# Shaping a minibinder against a Prevotellaceae carbohydrate-binding domain

A phenylalanine in a loop near the N-terminus is the most distinctive residue of the site studied here, a large aromatic side chain among many small polar ones. The target is a carbohydrate-binding domain-containing protein from Prevotellaceae, and the binder is a 63-residue miniprotein. All structures here are models, and every effect on binding is predicted from them rather than measured.

Target sequence: MKELQVPEIACFKTEAEAIPALFKSEHVPYQLIATANWHATYPYQPEVRFAIAHNNHAIFLHFCVQEDHVRAVVDANGGHVWEDSCCEFFVSPDEKAGYYNLETNCIGRALLCHGTGREGRKPAPNNVMQAIQRWTSLGTAPFSAREGSTAWQLALVIPTTSFFDDNITELSGRTMRANFYKCGDKTLQPHFLSWSPIHSEKPDFHRPEDFGIINFL

Starting binder: MRRRRDYSEDYLYETLLFLMLIMKLTDEEYFRDLFKRQYGEDIEKEFKKAYKRALKEYKRRLE

Predicted complex (target, then binder):
């Protein structure tokens, strides 16, 4: 399992599109999403990197993707965004209380749920979803599957209120279990990549026992 | 035990303003409940002062 130190940055800007430049100026280190746990069945591996930081009250995420087929047909929050070109952040603030899954397609439509396993997950209230700021370099208009080498970026500002079944207002000094994924279940080349390795026979991102560790400095 | 920040009026002000801006929400009872659950009931004095300041600044930034 992987472990990561999440630096605190004194930034109170709320716009997600400011994150790429912020991470560059603050020299936030990038990590690879490069573990192809099911390579025998799903050999395609896009190039995917992420960086993560926080300001004590929100998590800042930036994903950078290079892939040969992109898809963005899901046009609503709460939809099946994992079928599109999609980046995912799964996180458990307290292992005994389950985990959250934030999944965002390449045009910024997202879902956020909480639960103990794959089934019976509680979706976030609308006001919680609306507070998650999102920016993508591809814009927000949906499109059908495309061929062609595409580089795209996704940035997120995830306030602590996104942990809607918890009472968290401060991140500094916390340790959480987490993983970061890239998928695209209905892209022309379906794929499943993780930051921390997953130990299951078939593709399954809902594996909190396999999450890595993130330490908020 | 988590490392504690100073629960001063200034700290609560910064936190409230950031959350108001990102959520586009100013509901005083919502934030009072959230902060009292996190920090305990004894922050009411500091919360009232911080909320008043944060709301004033939030409205100014919308202009």
């Amino acid at each position: 399992m992987k472990e990561l130190q999440v630096p605190e940055i004194a930034c109170f800007k709320t716009e997600a599109e400011a994150i790429p430049a912020l991470f560059k100026s603050e020299h936030v280190p990038y990590q690879l999403i490069a573990t192809a746990n099911w390579h025998a069945t799903y050999p395609y591996q896009p190039e995917v990197r992420f960086a993560i930081a926080h300001n004590n009250h929100a998590i800042f995420l930036h994903f950078c993707v290079q892939e040969d087929h992109v898809r963005a047909v899901v046009d609503a929050n709460g939809g099946h965004v994992w079928e599109d070109s999609c980046c995912e952040f799964f996180v458990s603030p307290d292992e005994k209380a389950g985990y959250y899954n934030l999944e965002t397609n390449c045009i910024g439509r997202a879902l956020l749920c909480h639960g103990t396993g794959r089934e019976g997950r509680k979706p976030a209230p609308n006001n919680v979803m609306q507070a998650i700021q999102r920016w993508t370099s591809l814009g927000t208009a949906p499109f059908s599957a495309r061929e062609g080498s595409t580089a795209w970026q996704l940035a997120l500002v995830i306030p602590t209120t996104s942990f809607f079944d918890d009472n968290i207002t401060e991140l500094s000094g916390r340790t959480m279990r987490a993983n970061f994924y890239k998928c695209g279940d209905k892209t022309l080349q379906p794929h499943f990549l993780s930051w921390s390795p997953i130990h299951s026979e078939k593709p399954d991102f809902h594996r909190p026992e396999d999450f890595g560790i993130i330490n908020f400095l | 035990m988590r490392r504690r920040r100073d629960y001063s009026e200034d700290y609560l002000y910064e936190t409230l303003l950031f959350l108001m801006l990102i959520m586009k929400l100013t509901d005083e009872e919502y934030f009072r409940d959230l902060f009292k659950r996190q920090y305990g009931e004894d922050i009411e004095k500091e919360f009232k002062k911080a909320y008043k300041r944060a709301l004033k600044e939030y409205k100014r930034r919308l202009e």

Each step is made on the best design so far and compared with it. The starting binder has no reliable placement on the target.

## 1. R5D

The first replacement reverses the charge of R5, in the binder's N-terminal loop, whose partners cannot yet be assigned. The variant ranks lower and is dropped. It too lacks a dependable position, so no particular contact explains the difference.

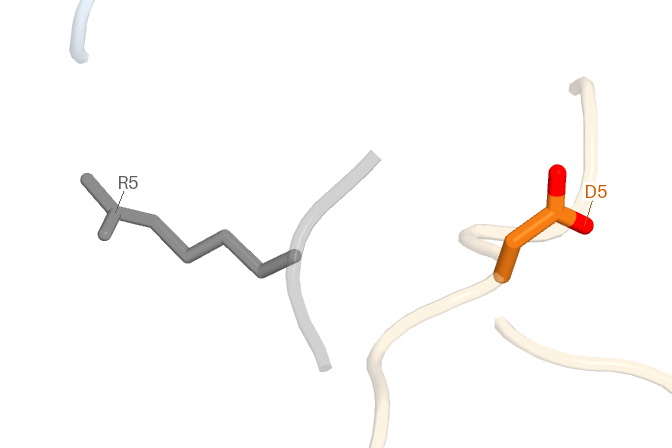
R5D with the old binder laid onto the new pose, the old side chain gray and the new one orange; target residues, blue in the close-ups, are too distant to appear. Here and below, any dashes link polar atoms that lie close in one sampled model; the text follows the consensus of the predictions, so the two can differ.

## 2. L21F and Q38Y

Aromatic rings replace binder L21, in the first helix, and Q38, in a later loop; neither original has defined contacts. Computed binding goes down, and the pair is discarded. The placement remains uncertain, and the effects of the two replacements cannot be separated.

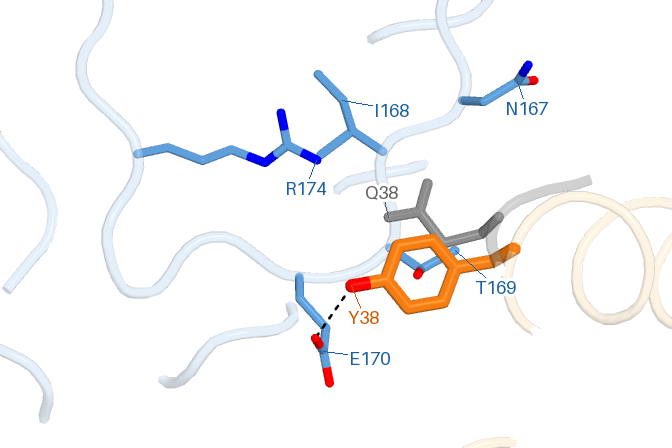
Q38Y beside target residues N167, I168, T169, E170 and R174.

## 3. R2Q

Binder R2, also without assignable partners, becomes a neutral glutamine. The modelled interface improves, and R2Q is kept. The binder now settles into a defined position, although Q2 itself holds no consistent contact. Trimming the positive charge of the arginine-rich tail may help, but the contacts do not show how.

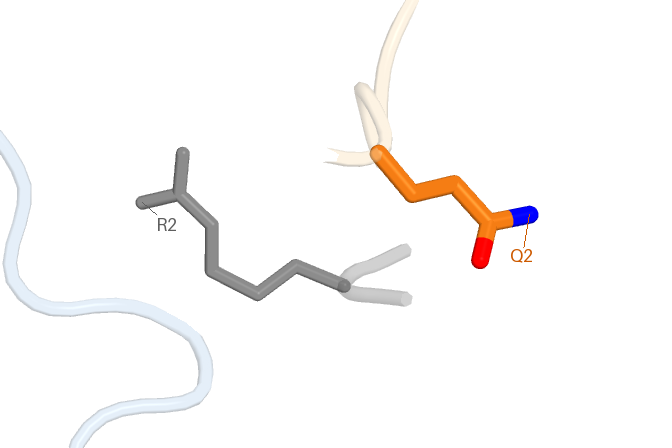
R2Q with the old binder laid onto the new pose and no target residue near enough to draw.

## 4. Q38Y

Tyrosine is now tried alone at binder position 38, where glutamine hydrogen-bonds to and rests against target T169 and E170. The result is expected to be a weaker binder and is set aside. Its placement becomes unreliable, perhaps because a rigid ring is too bulky for this polar loop of the target.

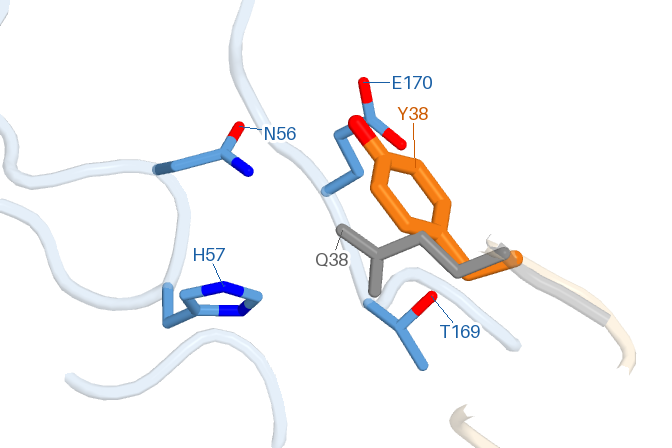
Q38Y laid onto the earlier pose, near target N56, H57, T169 and E170.

## 5. R5T

Binder R5, which now forms a salt bridge with target E8 and lies against N56, is shortened to threonine. Computed binding goes down sharply, so arginine stays. The variant has no secure position, probably because threonine offers neither the reach nor the charge to pair with E8.

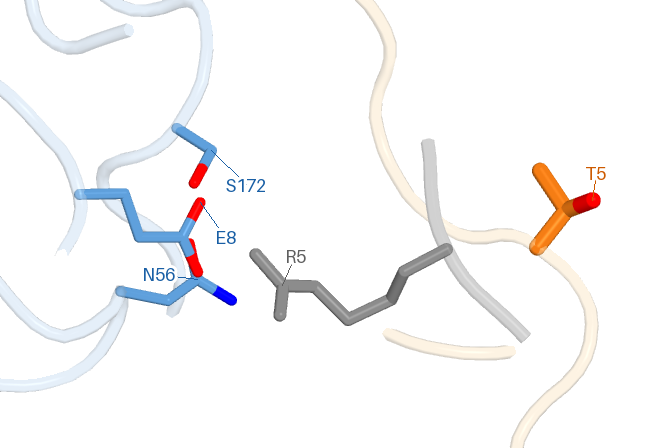
R5T laid onto the earlier pose, with target E8, N56 and S172.

## 6. I22L

In the binder's first helix, I22 touches target T14, A131, Q133 and P159; it is exchanged for its isomer, leucine. The replacement is computed to be favorable and is carried forward.

L22 meets target T14, Q133 and V157. Binder F18 gains contact with target N55 and F60, and binder Y11 with target F12, while hydrogen bonds from binder Y11 to target H57 and binder Q38 to target T169 disappear. Leucine branches farther from the backbone and suits helices, which may let this helix seat itself more snugly against nonpolar surface.

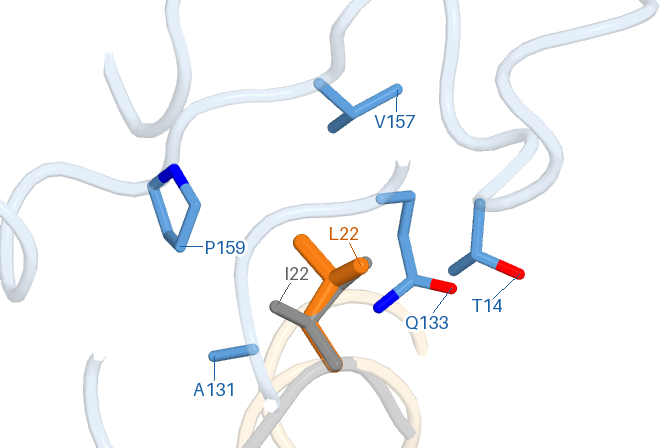
I22L among target T14, A131, Q133, V157 and P159.

## 7. R5E and Y11L

Binder R5, salt-bridged to target E8, touching N56 and hydrogen-bonded to S172, becomes glutamate. At the same time binder Y11, which leans on target F12, becomes leucine. The modelled interface deteriorates badly, and neither is retained. No convincing placement survives. Repulsion from E8 and the loss of an aromatic partner for F12 are both plausible causes, and this step cannot apportion the blame.

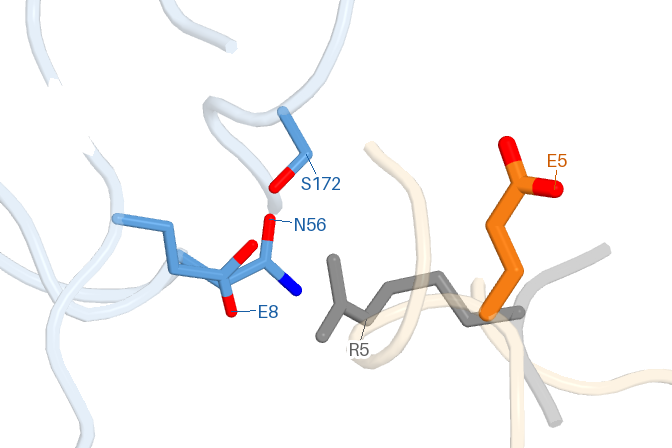
R5E laid onto the earlier pose, with target E8, N56 and S172.

## 8. L21E

Glutamate takes the place of binder L21, a helix residue in contact with target T14. This design ranks far lower and is not pursued. The model cannot place it with confidence. Exchanging a nonpolar contact for a charge may be costly in this version of the binder, though the contact with T14 hardly explains so large a drop.

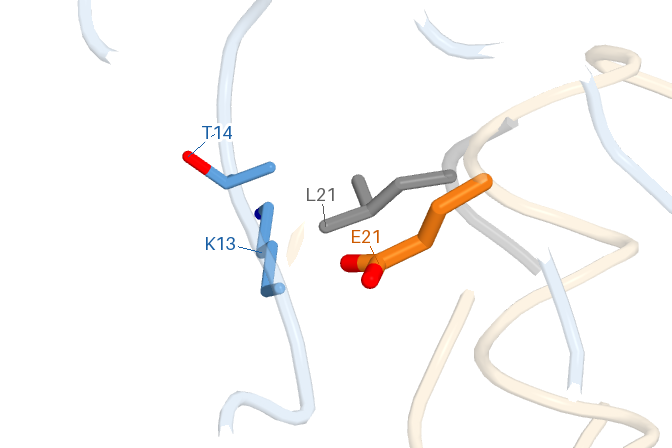
L21E near target K13 and T14.

## 9. Y11E

Binder Y11, resting against target F12, is changed to glutamate alone. The replacement is computed to be strongly unfavorable, and tyrosine remains. The binder loses its defined position. A carboxylate is a poor partner for a phenyl ring and would also sit near the acidic target E8, so an aromatic side chain probably suits this spot better.

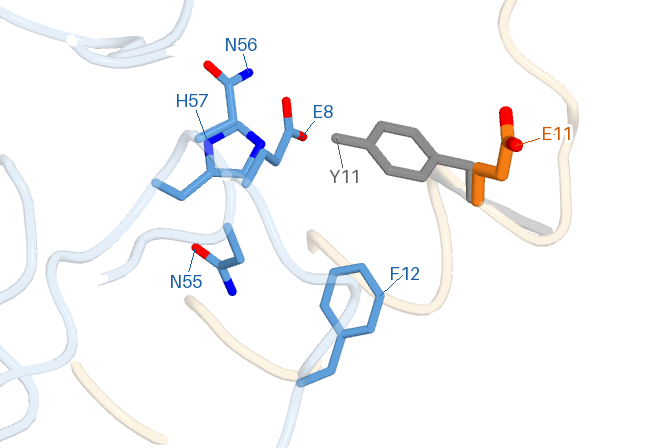
Y11E laid onto the earlier pose, with target E8, F12, N55, N56 and H57.

## 10. Q38T

Binder Q38, currently touching target E170, is replaced by the smaller threonine. Computed binding is essentially unchanged, and the best design so far keeps its glutamine.

T38 hydrogen-bonds to target T169 and contacts both T169 and E170. Binder Y39 gains target H57, but binder F18 loses target F60. These shifts may cancel, and the position seems to accept a small polar residue more readily than a ring.

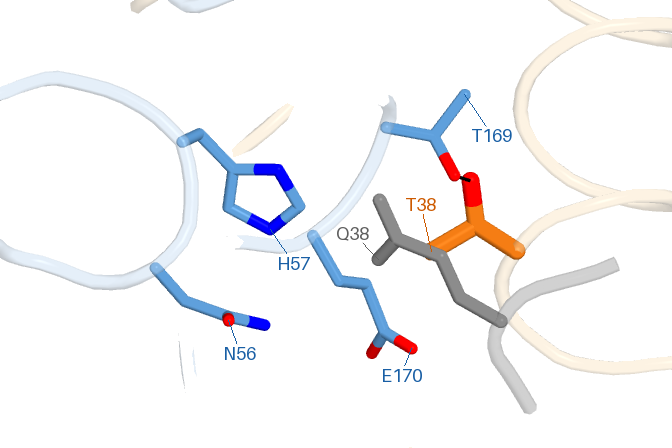
Q38T with target N56, H57, T169 and E170.

## 11. T15E

Binder T15, in the first helix, sits against target H57 and is replaced by glutamate. A much weaker binder is expected, so the replacement is rejected. The variant finds no settled position. Although glutamate can pair with histidine, the space here may be too tight for a longer, charged side chain.

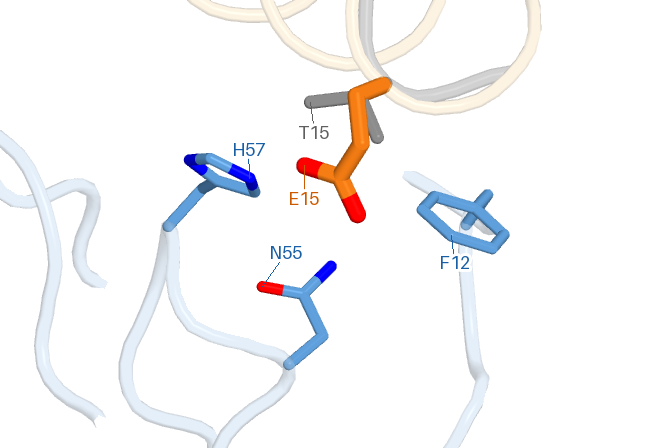
T15E laid onto the earlier pose, near target F12, N55 and H57.

## 12. L22Q

Binder L22, lodged against target T14, Q133 and V157, becomes glutamine, similar in size but polar. Computed binding goes down steeply, and leucine is retained. The placement is again doubtful. Since both isoleucine and leucine support a defined complex, this patch probably favors a hydrophobic side chain over an amide that must give up water.

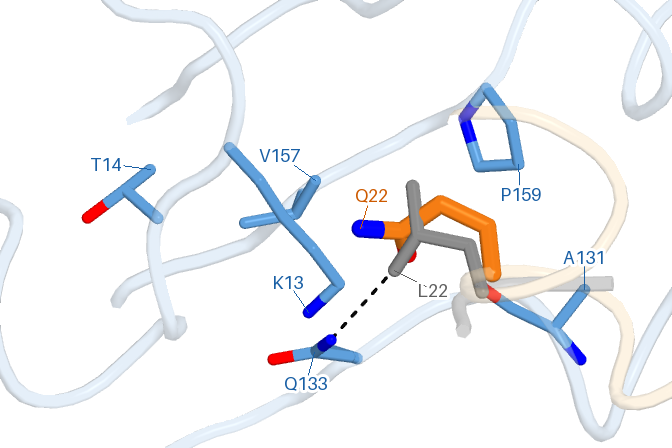
L22Q among target K13, T14, A131, Q133, V157 and P159.

## 13. L34R

In the binder's second helix, L34 touches target T169 and is replaced by arginine. The variant ranks higher and becomes the best design so far. R34 keeps the same contact, so the gain has no obvious structural cause. Arginine may suit this polar region because its aliphatic stem can stand in for leucine while its tip remains free to donate hydrogen bonds.

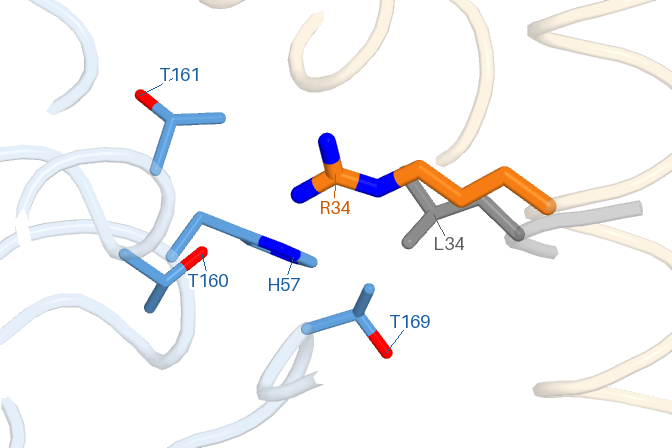
L34R with target H57, T160, T161 and T169.

## 14. Y39T

Threonine replaces binder Y39, a loop residue that only grazes target N56 and H57. The modelled interface deteriorates severely, and tyrosine stays. The binder can no longer be placed reliably, which such light contacts do not account for. The ring may help support the binder's own loop.

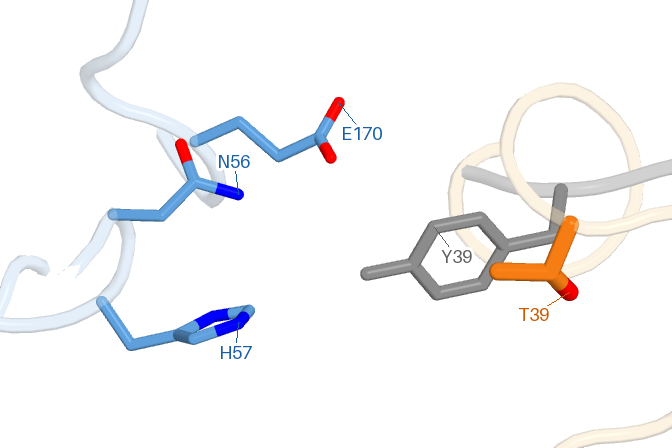
Y39T laid onto the earlier pose, with target N56, H57 and E170.

## 15. L25F and K36F

Binder loop residues L25 and K36, neither in regular contact with the target, both become phenylalanine. Computed binding goes up, and both are carried forward. Neither ring makes a persistent target contact in this model. The benefit may be indirect, through the binder's own packing, and cannot be assigned to either replacement.

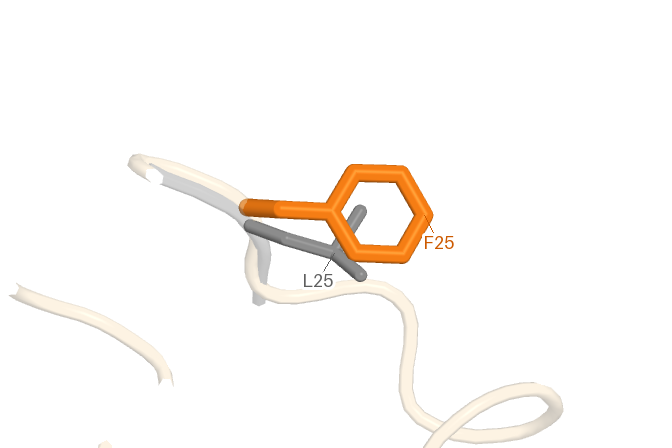
L25F, with no target residue close enough to show.

## 16. L21E and Q38D

Binder L21, touching target T14, becomes glutamate, while binder Q38, here hydrogen-bonded to target T169, becomes aspartate. The design is expected to be a stronger binder, and both replacements are kept.

E21 still contacts T14, and D38 only brushes T169. Binder Y7 gains hydrogen bonds to target N56, H57 and E170. In exchange, binder Y11 loses one to H57, and binder R34 loses those to target T160 and the T169 backbone, all present in the preceding model.

The rearrangement around Y7 may underlie the gain, but neither replacement can claim it alone. L21E was strongly unfavorable in step 8, so its effect appears to depend on the rest of the sequence, which now includes R34, F25, F36 and D38.

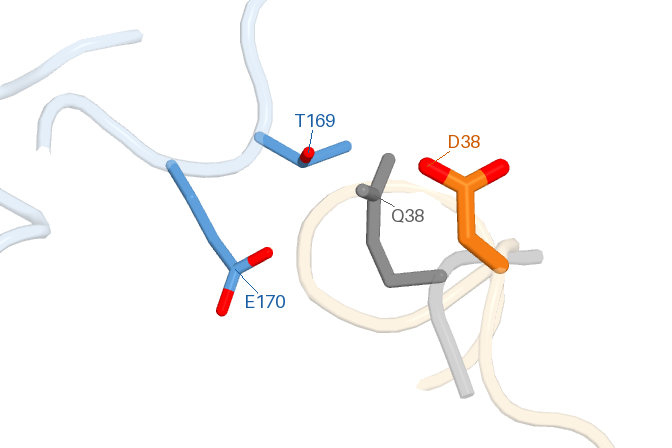
Q38D beside target T169 and E170.

## 17. Y39E

Binder Y39, now lying against target E170 and hydrogen-bonded to it, is changed to glutamate. The variant ranks much lower and is discarded. It has no trustworthy placement. Repulsion from E170 may contribute, but neutral threonine also fared badly, which points to the loss of the tyrosine itself.

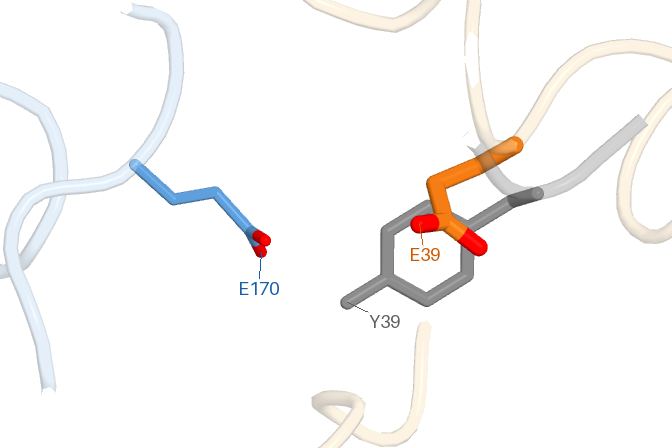
Y39E next to target E170.

## What the target favors

The best design overall comes from step 16 and carries R2Q, L21E, I22L, L25F, L34R, K36F and Q38D. It ranks far above the start, and its interface is predicted with confidence.

Final binder: MQRRRDYSEDYLYETLLFLMELMKFTDEEYFRDRFFRDYGEDIEKEFKKAYKRALKEYKRRLE

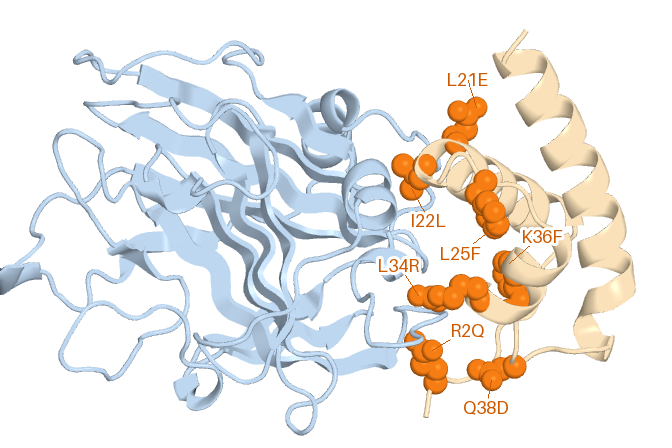
The final complex, with the target pale blue, the binder pale orange and side chains that differ from the start as orange spheres.

The predictions favor a largely hydrophobic face on the binder's first helix. F18, never itself replaced, lies at the center, against target F12, K13, T14, N55, A58, F60 and V157. Around it, binder position 22 does best with leucine against target T14, Q133, V157 and P159, position 11 with tyrosine against target F12, and position 15 with the compact threonine against target H57.

Polar contacts border this core. The models favor arginine at binder position 5 for target E8, and tyrosine at 39 for target E170. Binder Y7 hydrogen-bonds to target N56, H57 and E170, while binder R34 reaches the target backbone at T160 and I168, and binder R37 at N167. Binder position 38 tolerates smaller polar side chains.

The predictions argue against removing the positive charge at binder position 5, placing glutamate at 11 or 15, making 22 polar, putting tyrosine at 38, or giving up the ring at 39. Glutamate at 21 is favored only in the company of the later replacements.